# Designing a nanobody against a Trichomonas nucleoplasmin-like protein

The starting design is a 126-residue nanobody, modelled against the strands and loops of a nucleoplasmin-like domain-containing protein from Trichomonas vaginalis. All structures and changes in binding here come from computation, not experiment.

Target sequence: METITIPYGKKVKVTVPSDSETTLTINGAAISVEKEIPTSGRVVIYLSSIQNGKAGPEIAIAPLTIGKAETCKLDYIFEPTNQFILSTKGDKIDVVVHTYLMNFEKPEIEILE

Starting nanobody: QVQLVESGGGLVQAGGSLRLSCAASGNFSGNNYWGWYRQTPGSQRELVATIVISPVLSAGNTNYVDSVKGRFTISGDNAKNTVYLQMSSLKPEDTAVYYCNLEDLEALPPDEYDYWGQGTQVTVSS

Computed backbone of the complex, before any changes:
Amino acid sequence: METITIPYGKKVKVTVPSDSETTLTINGAAISVEKEIPTSGRVVIYLSSIQNGKAGPEIAIAPLTIGKAETCKLDYIFEPTNQFILSTKGDKIDVVVHTYLMNFEKPEIEILE
Amino acid sequence: QVQLVESGGGLVQAGGSLRLSCAASGNFSGNNYWGWYRQTPGSQRELVATIVISPVLSAGNTNYVDSVKGRFTISGDNAKNTVYLQMSSLKPEDTAVYYCNLEDLEALPPDEYDYWGQGTQVTVSS
């Protein structure tokens, strides 16, 4: 299982390995604890699938709120070679997204902007 | 202002079924994160199931707590602003007040985005 950090204000492009024999699953997200966390705040996680090199619409997939719901379950599945972009909107809070690939495989991660 | 009204709770024998409904009214976006939660006296509110409903996607992504997986099904009817929880193979430990929650995913602080119903009692007798 791998974690992907989404810094506030950034877009993170993810690529599923082409030689993977299994899918990549996004199975959760949480507010990041790597930095000082505000006492309150809310952030919404967005997902955009890339098709033919072009990003599709950004779709809100989950909210996270300090003091209420600081983790969530997700179930988004991507096939080998698929690409997608993760981002957030709301308060200045970093988020981590949990992914699964079999056989200790890791997705390719690129922070945009 | 958004109001959520739950219905469909009641008393049922173990192994039985109930269907909860949650209807929303008021001004909110079409991009929503719905949840069913449950709570027993003296305990924290527990998430049961979630569904994402969006005007740009077909049927939304669903998730369940492990204890209800395979027994409960969350579904939505975007045209009616309603979500459902179909509960099957009910157990005494499912006894709780069930709450509907809606989070408007297009609303961000300081705007109001989080709405709760008043709850409906589900009682499963042995």

Residues are numbered sequentially along each chain, not by an antibody scheme. The nanobody's CDR3 loop pairs Glu103 with target Arg42 and Asp114 with target Lys68, and sets Leu105 against target Val44, Ala60 and Pro63. CDR1 and CDR2 add packing, while the framework meets target Lys73 through Tyr76. Every mutation is in the nanobody, and each mutant is built on and compared with the current lead, initially this design.

## 1. Leu108→Ile

In CDR3, Leu108 rests against target Lys89 and Gly90. What does Leu108→Ile do?

The score is essentially unchanged, and the starting design stays. Isoleucine makes no steady target contact, suggesting that leucine contributes little here.

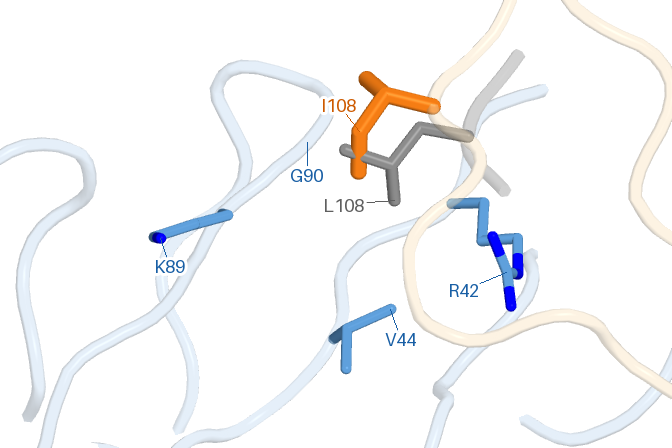
Leu108→Ile beside target Arg42, Val44, Lys89 and Gly90, with the old side chain gray, the new one orange and target residues blue. In every panel, a dashed line is a polar contact in that particular model; the description keeps to bonds found in a majority of the models.

## 2. Tyr33→Phe and Ala107→Phe

Tyr33 in CDR1 lies on target Ala62 and Pro63, and the backbone of Ala107 in CDR3 hydrogen-bonds to target Arg42. What follows from Tyr33→Phe with Ala107→Phe?

The mutant is far inferior by the score and has no reliable docked structure. The missing hydroxyl or the added bulk could be responsible.

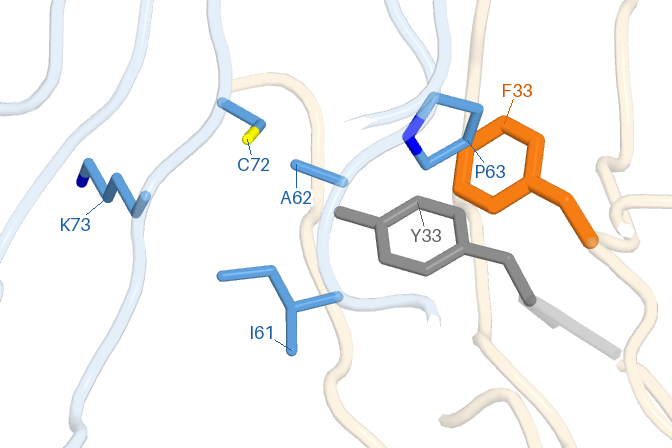
Tyr33→Phe near target Ile61, Ala62 and Pro63.

## 3. Leu108→Pro and Tyr113→Gly

Within CDR3, Leu108 meets target Lys89 and Gly90, and Tyr113 leans on target Arg42. How does Leu108→Pro fare with Tyr113→Gly?

The pair is expected to reduce affinity greatly, and its placement is uncertain. Proline restricts a backbone while glycine loosens it and removes the ring, so either might disturb the loop.

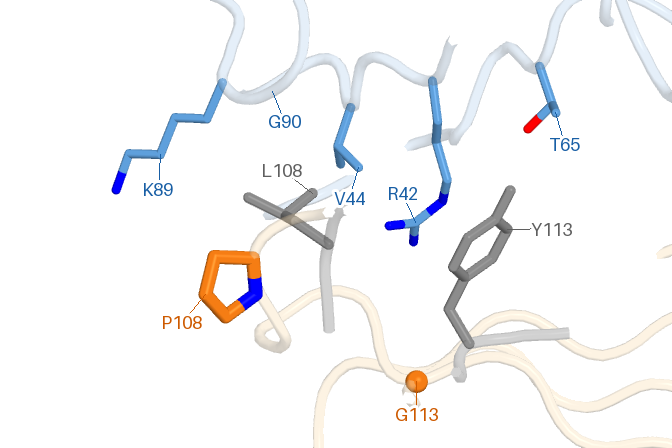
Leu108→Pro and Tyr113→Gly with target Arg42, Thr65, Lys89 and Gly90.

## 4. Ser54→Asn

Ser54 in CDR2 has no lasting contact with the target. What comes of Ser54→Asn?

This mutant is superior by the score and becomes the current lead. Asn54 reaches target Ile59, and nanobody Asn31 settles against target Ala60. The longer side chain probably extends the edge of the interface.

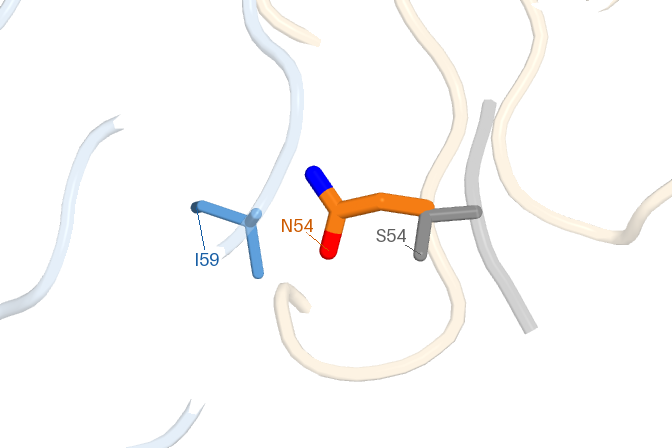
Ser54→Asn beside target Ile59.

## 5. Leu108→Phe

In the current lead, Leu108 only grazes target Arg42 and Gly90. What is the effect of Leu108→Phe?

It is expected to enhance affinity greatly and is carried forward. The ring contacts target Val44, Lys89 and Gly90. A broad, flat side chain apparently covers nonpolar surface that neither leucine nor isoleucine fills.

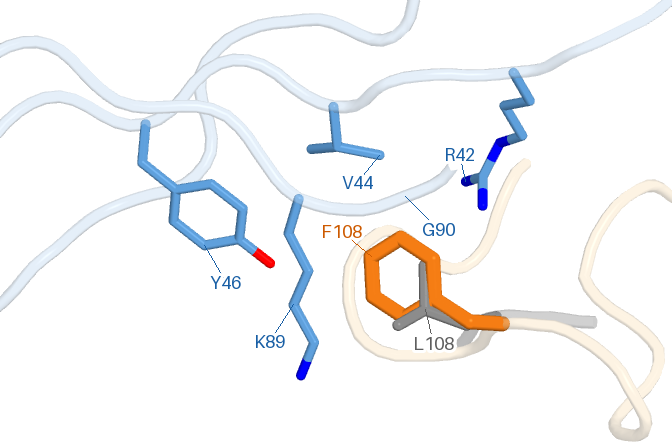
Leu108→Phe among target Val44, Tyr46, Lys89 and Gly90.

## 6. Asn31→Glu and Tyr113→Ser

Asn31 in CDR1 brushes target Ile59 and Ala60, while Tyr113 lies against target Arg42. How do Asn31→Glu and Tyr113→Ser compare?

By the score they are much inferior, and no dependable binding arrangement emerges. A new charge near target Glu58 might matter, as might losing the ring on Arg42.

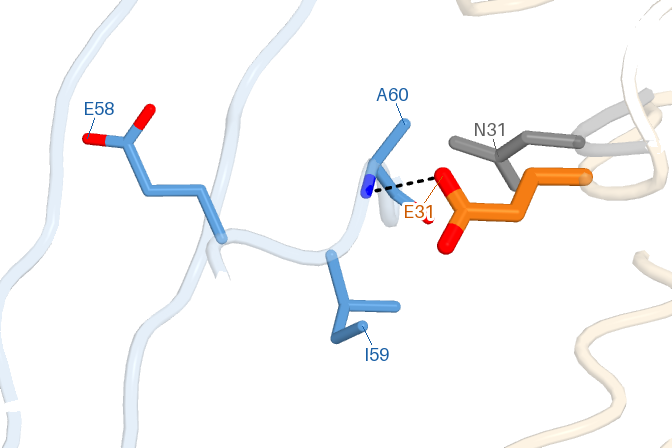
Asn31→Glu near target Glu58, Ile59 and Ala60.

## 7. Ala107→Asn

Ala107 holds target Arg42 through its backbone. What happens with Ala107→Asn?

The mutation is expected to reduce affinity. The backbone bond survives, and nanobody Asn31 and Asn54 gain hydrogen bonds to target Ala60. However, Tyr33 leaves target Ala62, and framework Asp66 loses its salt bridge to target Lys73. Local contacts do not explain these distant changes.

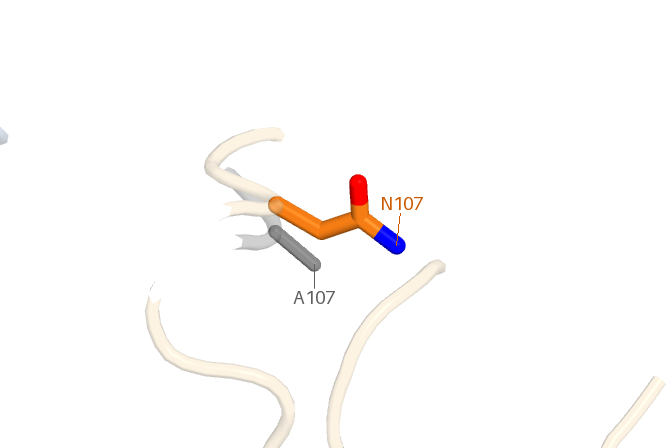
Ala107→Asn, with no target residue close enough to draw.

## 8. Glu103→Arg

Glu103 now forms salt bridges with target Arg42 and Lys68 and touches Pro63. What does Glu103→Arg bring?

A large reduction in affinity is expected, and the model cannot place the nanobody with confidence. The likely cause is a positive charge between two positive target side chains, replacing attraction with repulsion.

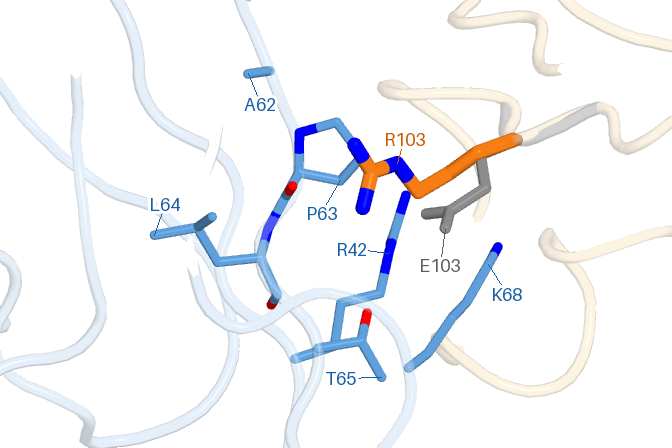
Glu103→Arg, laid onto the earlier design's pose, near target Arg42, Pro63 and Lys68.

## 9. Leu105→Ile

Leu105 in CDR3 contacts target Val44, Ala60 and Pro63, and its backbone hydrogen-bonds to target Tyr46. How does Leu105→Ile perform?

It is inferior by the score. Isoleucine keeps Ala60 and Pro63 and adds Ile61, but loses Val44 and the Tyr46 bond, while other contacts rearrange. Branching closer to the backbone seems to suit this patch less well.

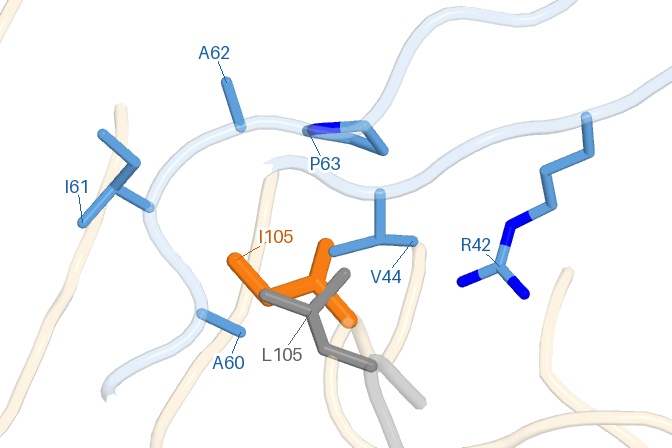
Leu105→Ile among target Val44, Ala60, Ile61 and Pro63.

## 10. Asn101→Gln and Glu103→Phe

Asn101 in CDR3 hydrogen-bonds to target Lys68, and Glu103 bridges Lys68 and Arg42. Where do Asn101→Gln and Glu103→Phe leave the design?

It ends up far inferior by the score, without a trustworthy pose. Phenylalanine cannot form salt bridges, which is a plausible cause, though the longer glutamine may contribute.

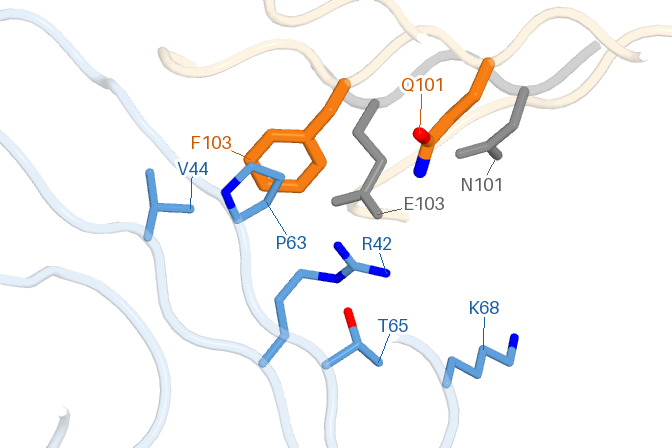
Asn101→Gln and Glu103→Phe near target Arg42, Pro63 and Lys68.

## 11. Leu57→Met and Asp104→Gly

Leu57 in CDR2 skims target Ile59 and Tyr76, and Asp104 in CDR3 bonds to target Arg42 through its backbone. What results from Leu57→Met plus Asp104→Gly?

Together they are expected to reduce affinity sharply. Met57 finds no steady partner, while Gly104 keeps the backbone bond. These small differences hardly explain the drop, although glycine might make CDR3 too flexible.

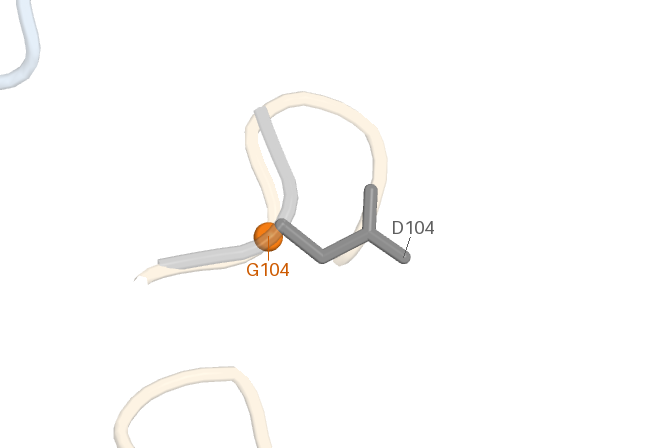
Asp104→Gly, with no target residue near enough to show.

## 12. Asn31→Lys

Asn31 lightly touches target Ile59 and Ala60. What does Asn31→Lys change?

The score marks this mutant as inferior. Lysine makes no lasting contact, and framework Tyr64 loses its backbone bond to target Lys73. A long, charged side chain may be poorly matched to these nonpolar neighbours.

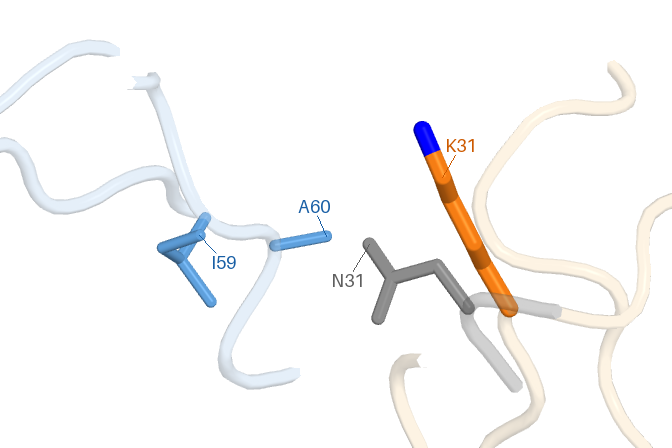
Asn31→Lys beside target Ile59 and Ala60.

## 13. Tyr33→Arg

The ring of Tyr33 covers target Ala62 and Pro63. What is the outcome of Tyr33→Arg?

Affinity is expected to fall steeply. Arginine retains only Pro63. Nanobody Asn101 and Glu103 both release target Lys68, and Leu105 leaves target Val44, suggesting that the tyrosine also helps position CDR3.

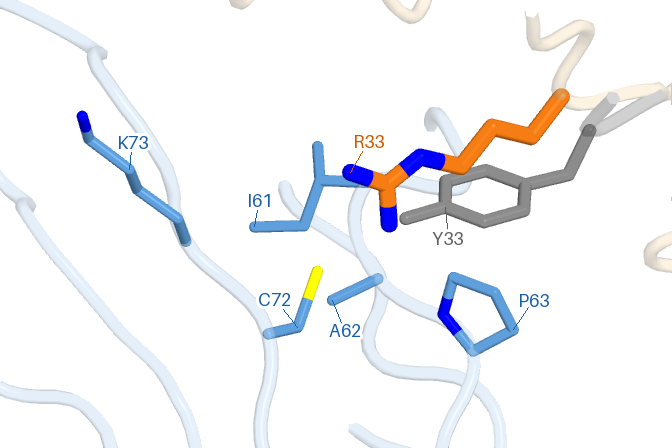
Tyr33→Arg near target Ala62, Pro63 and Lys73.

## 14. Leu105→Val

Leu105 spans target Val44, Ala60 and Pro63, with a backbone bond to Tyr46. How does Leu105→Val compare?

Valine is far inferior by the score. It touches only Ala60 and Pro63. Like isoleucine it branches early and misses Val44, and being smaller still may explain the greater penalty.

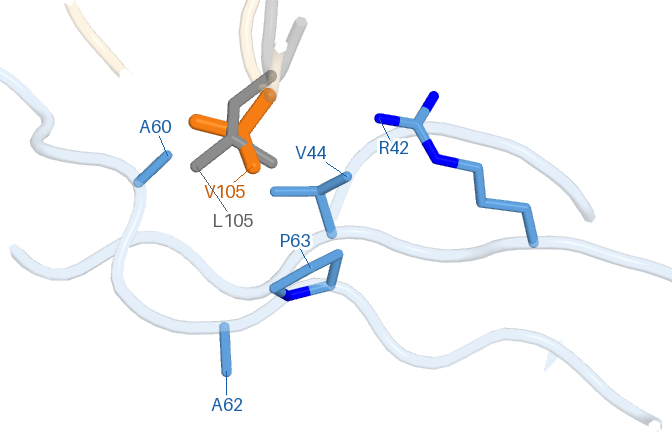
Leu105→Val among target Val44, Ala60 and Pro63.

## 15. Phe108→Asp

Phe108 sits against target Val44, Lys89 and Gly90. What follows from Phe108→Asp?

The mutation is expected to reduce affinity substantially. Aspartate holds no steady contact, even with Lys89 nearby. This site appears to reward nonpolar coverage more than an opposite charge.

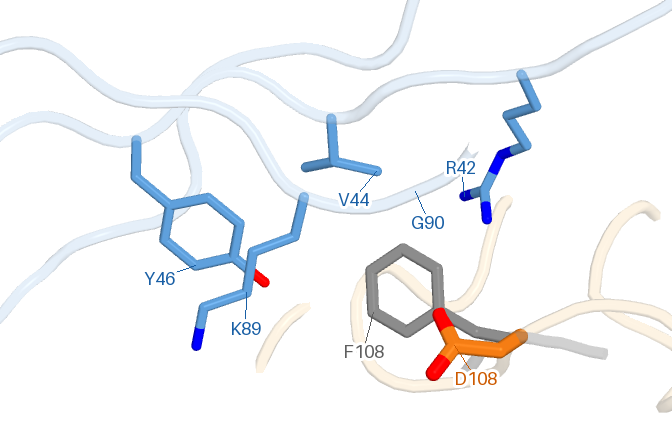
Phe108→Asp near target Arg42, Val44, Lys89 and Gly90.

## 16. Asn101→Arg and Ala107→Leu

Asn101 hydrogen-bonds to target Lys68, as the Ala107 backbone does to target Arg42. What do Asn101→Arg and Ala107→Leu produce?

The result is much inferior by the score. The nanobody shifts, Arg101 has no stable partner, and Leu107 only grazes Arg42. Repulsion from Lys68 or extra bulk in the loop could each be the cause.

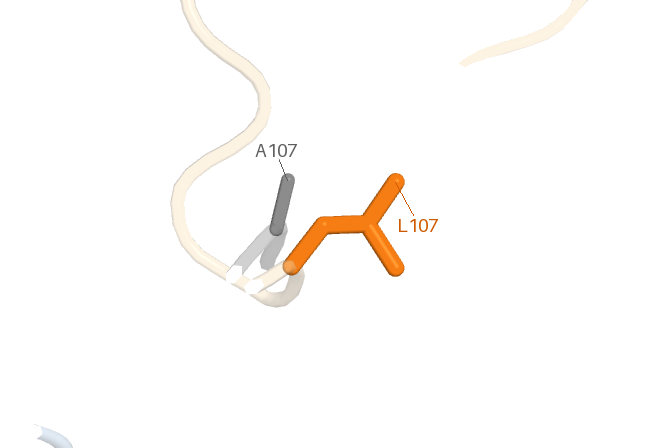
Ala107→Leu, with no target residue within drawing range.

## 17. Val52→Leu and Glu103→Asp

Val52 in CDR2 brushes target Ala60, Ile61 and Tyr76, while Glu103 pairs with target Arg42 and Lys68. How do Val52→Leu and Glu103→Asp fare?

They are expected to enhance affinity, and this mutant becomes the current lead. Leu52 packs against Ile61, and Asp103 keeps both salt bridges and the Pro63 contact, although Asn54 leaves target Ile59. Fuller packing or a shorter, less flexible acid might help, but neither mutation is tested alone.

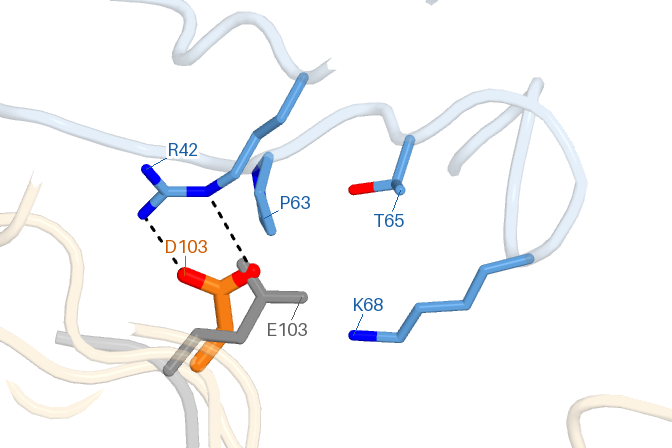
Glu103→Asp with target Arg42, Pro63, Thr65 and Lys68.

## 18. Tyr33→Ile and Tyr113→His

Tyr33 rests on target Ala62 and Pro63, and Tyr113 on target Arg42. What comes of Tyr33→Ile with Tyr113→His?

The score rates the pair far inferior, and the docking is unreliable. Both replacements are smaller than tyrosine, so lost packing at either site could account for it.

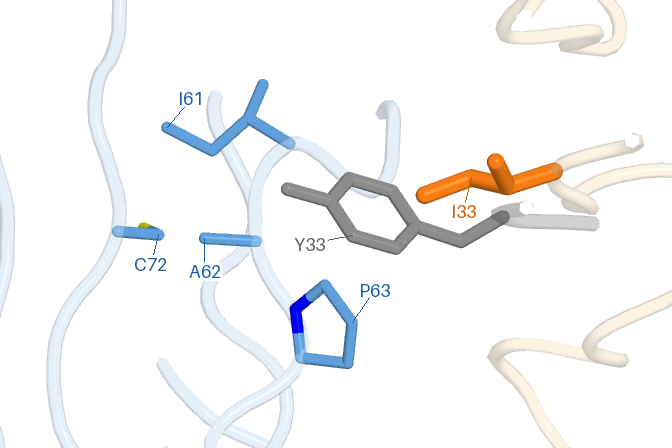
Tyr33→Ile near target Ile61, Ala62 and Pro63.

## The final design

The best design is mutant 17, carrying Val52→Leu, Ser54→Asn, Glu103→Asp and Leu108→Phe. It is far superior to the start by the score, and its interface is confidently predicted.

Final nanobody: QVQLVESGGGLVQAGGSLRLSCAASGNFSGNNYWGWYRQTPGSQRELVATILINPVLSAGNTNYVDSVKGRFTISGDNAKNTVYLQMSSLKPEDTAVYYCNLDDLEAFPPDEYDYWGQGTQVTVSS

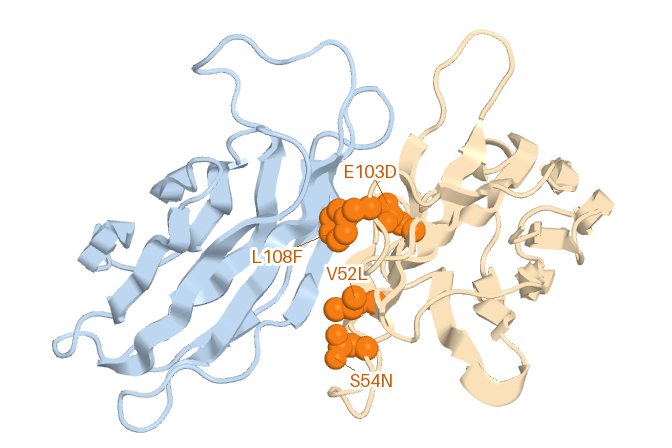
The final complex, with the target pale blue, the nanobody pale orange and side chains that differ from the start as orange spheres.

## What the predictions favor for this target

CDR3 carries most of the interface. The predictions favor an acid at nanobody position 103 between target Arg42 and Lys68, with Asn101 and Asp114 also engaging Lys68. They favor leucine at 105 and phenylalanine at 108, both reaching target Val44, and alanine over asparagine at 107.

Outside CDR3, they favor keeping Tyr33 on target Ala62 and Pro63. Asn54 improves on serine, though its Ile59 contact does not persist, and Leu52 is supported only alongside Asp103. Tyr113 on Arg42 seems worth retaining, but is only ever replaced in double mutants.

The choices to avoid are arginine at 33 or 103, lysine at 31, isoleucine or valine at 105, and aspartate at 108.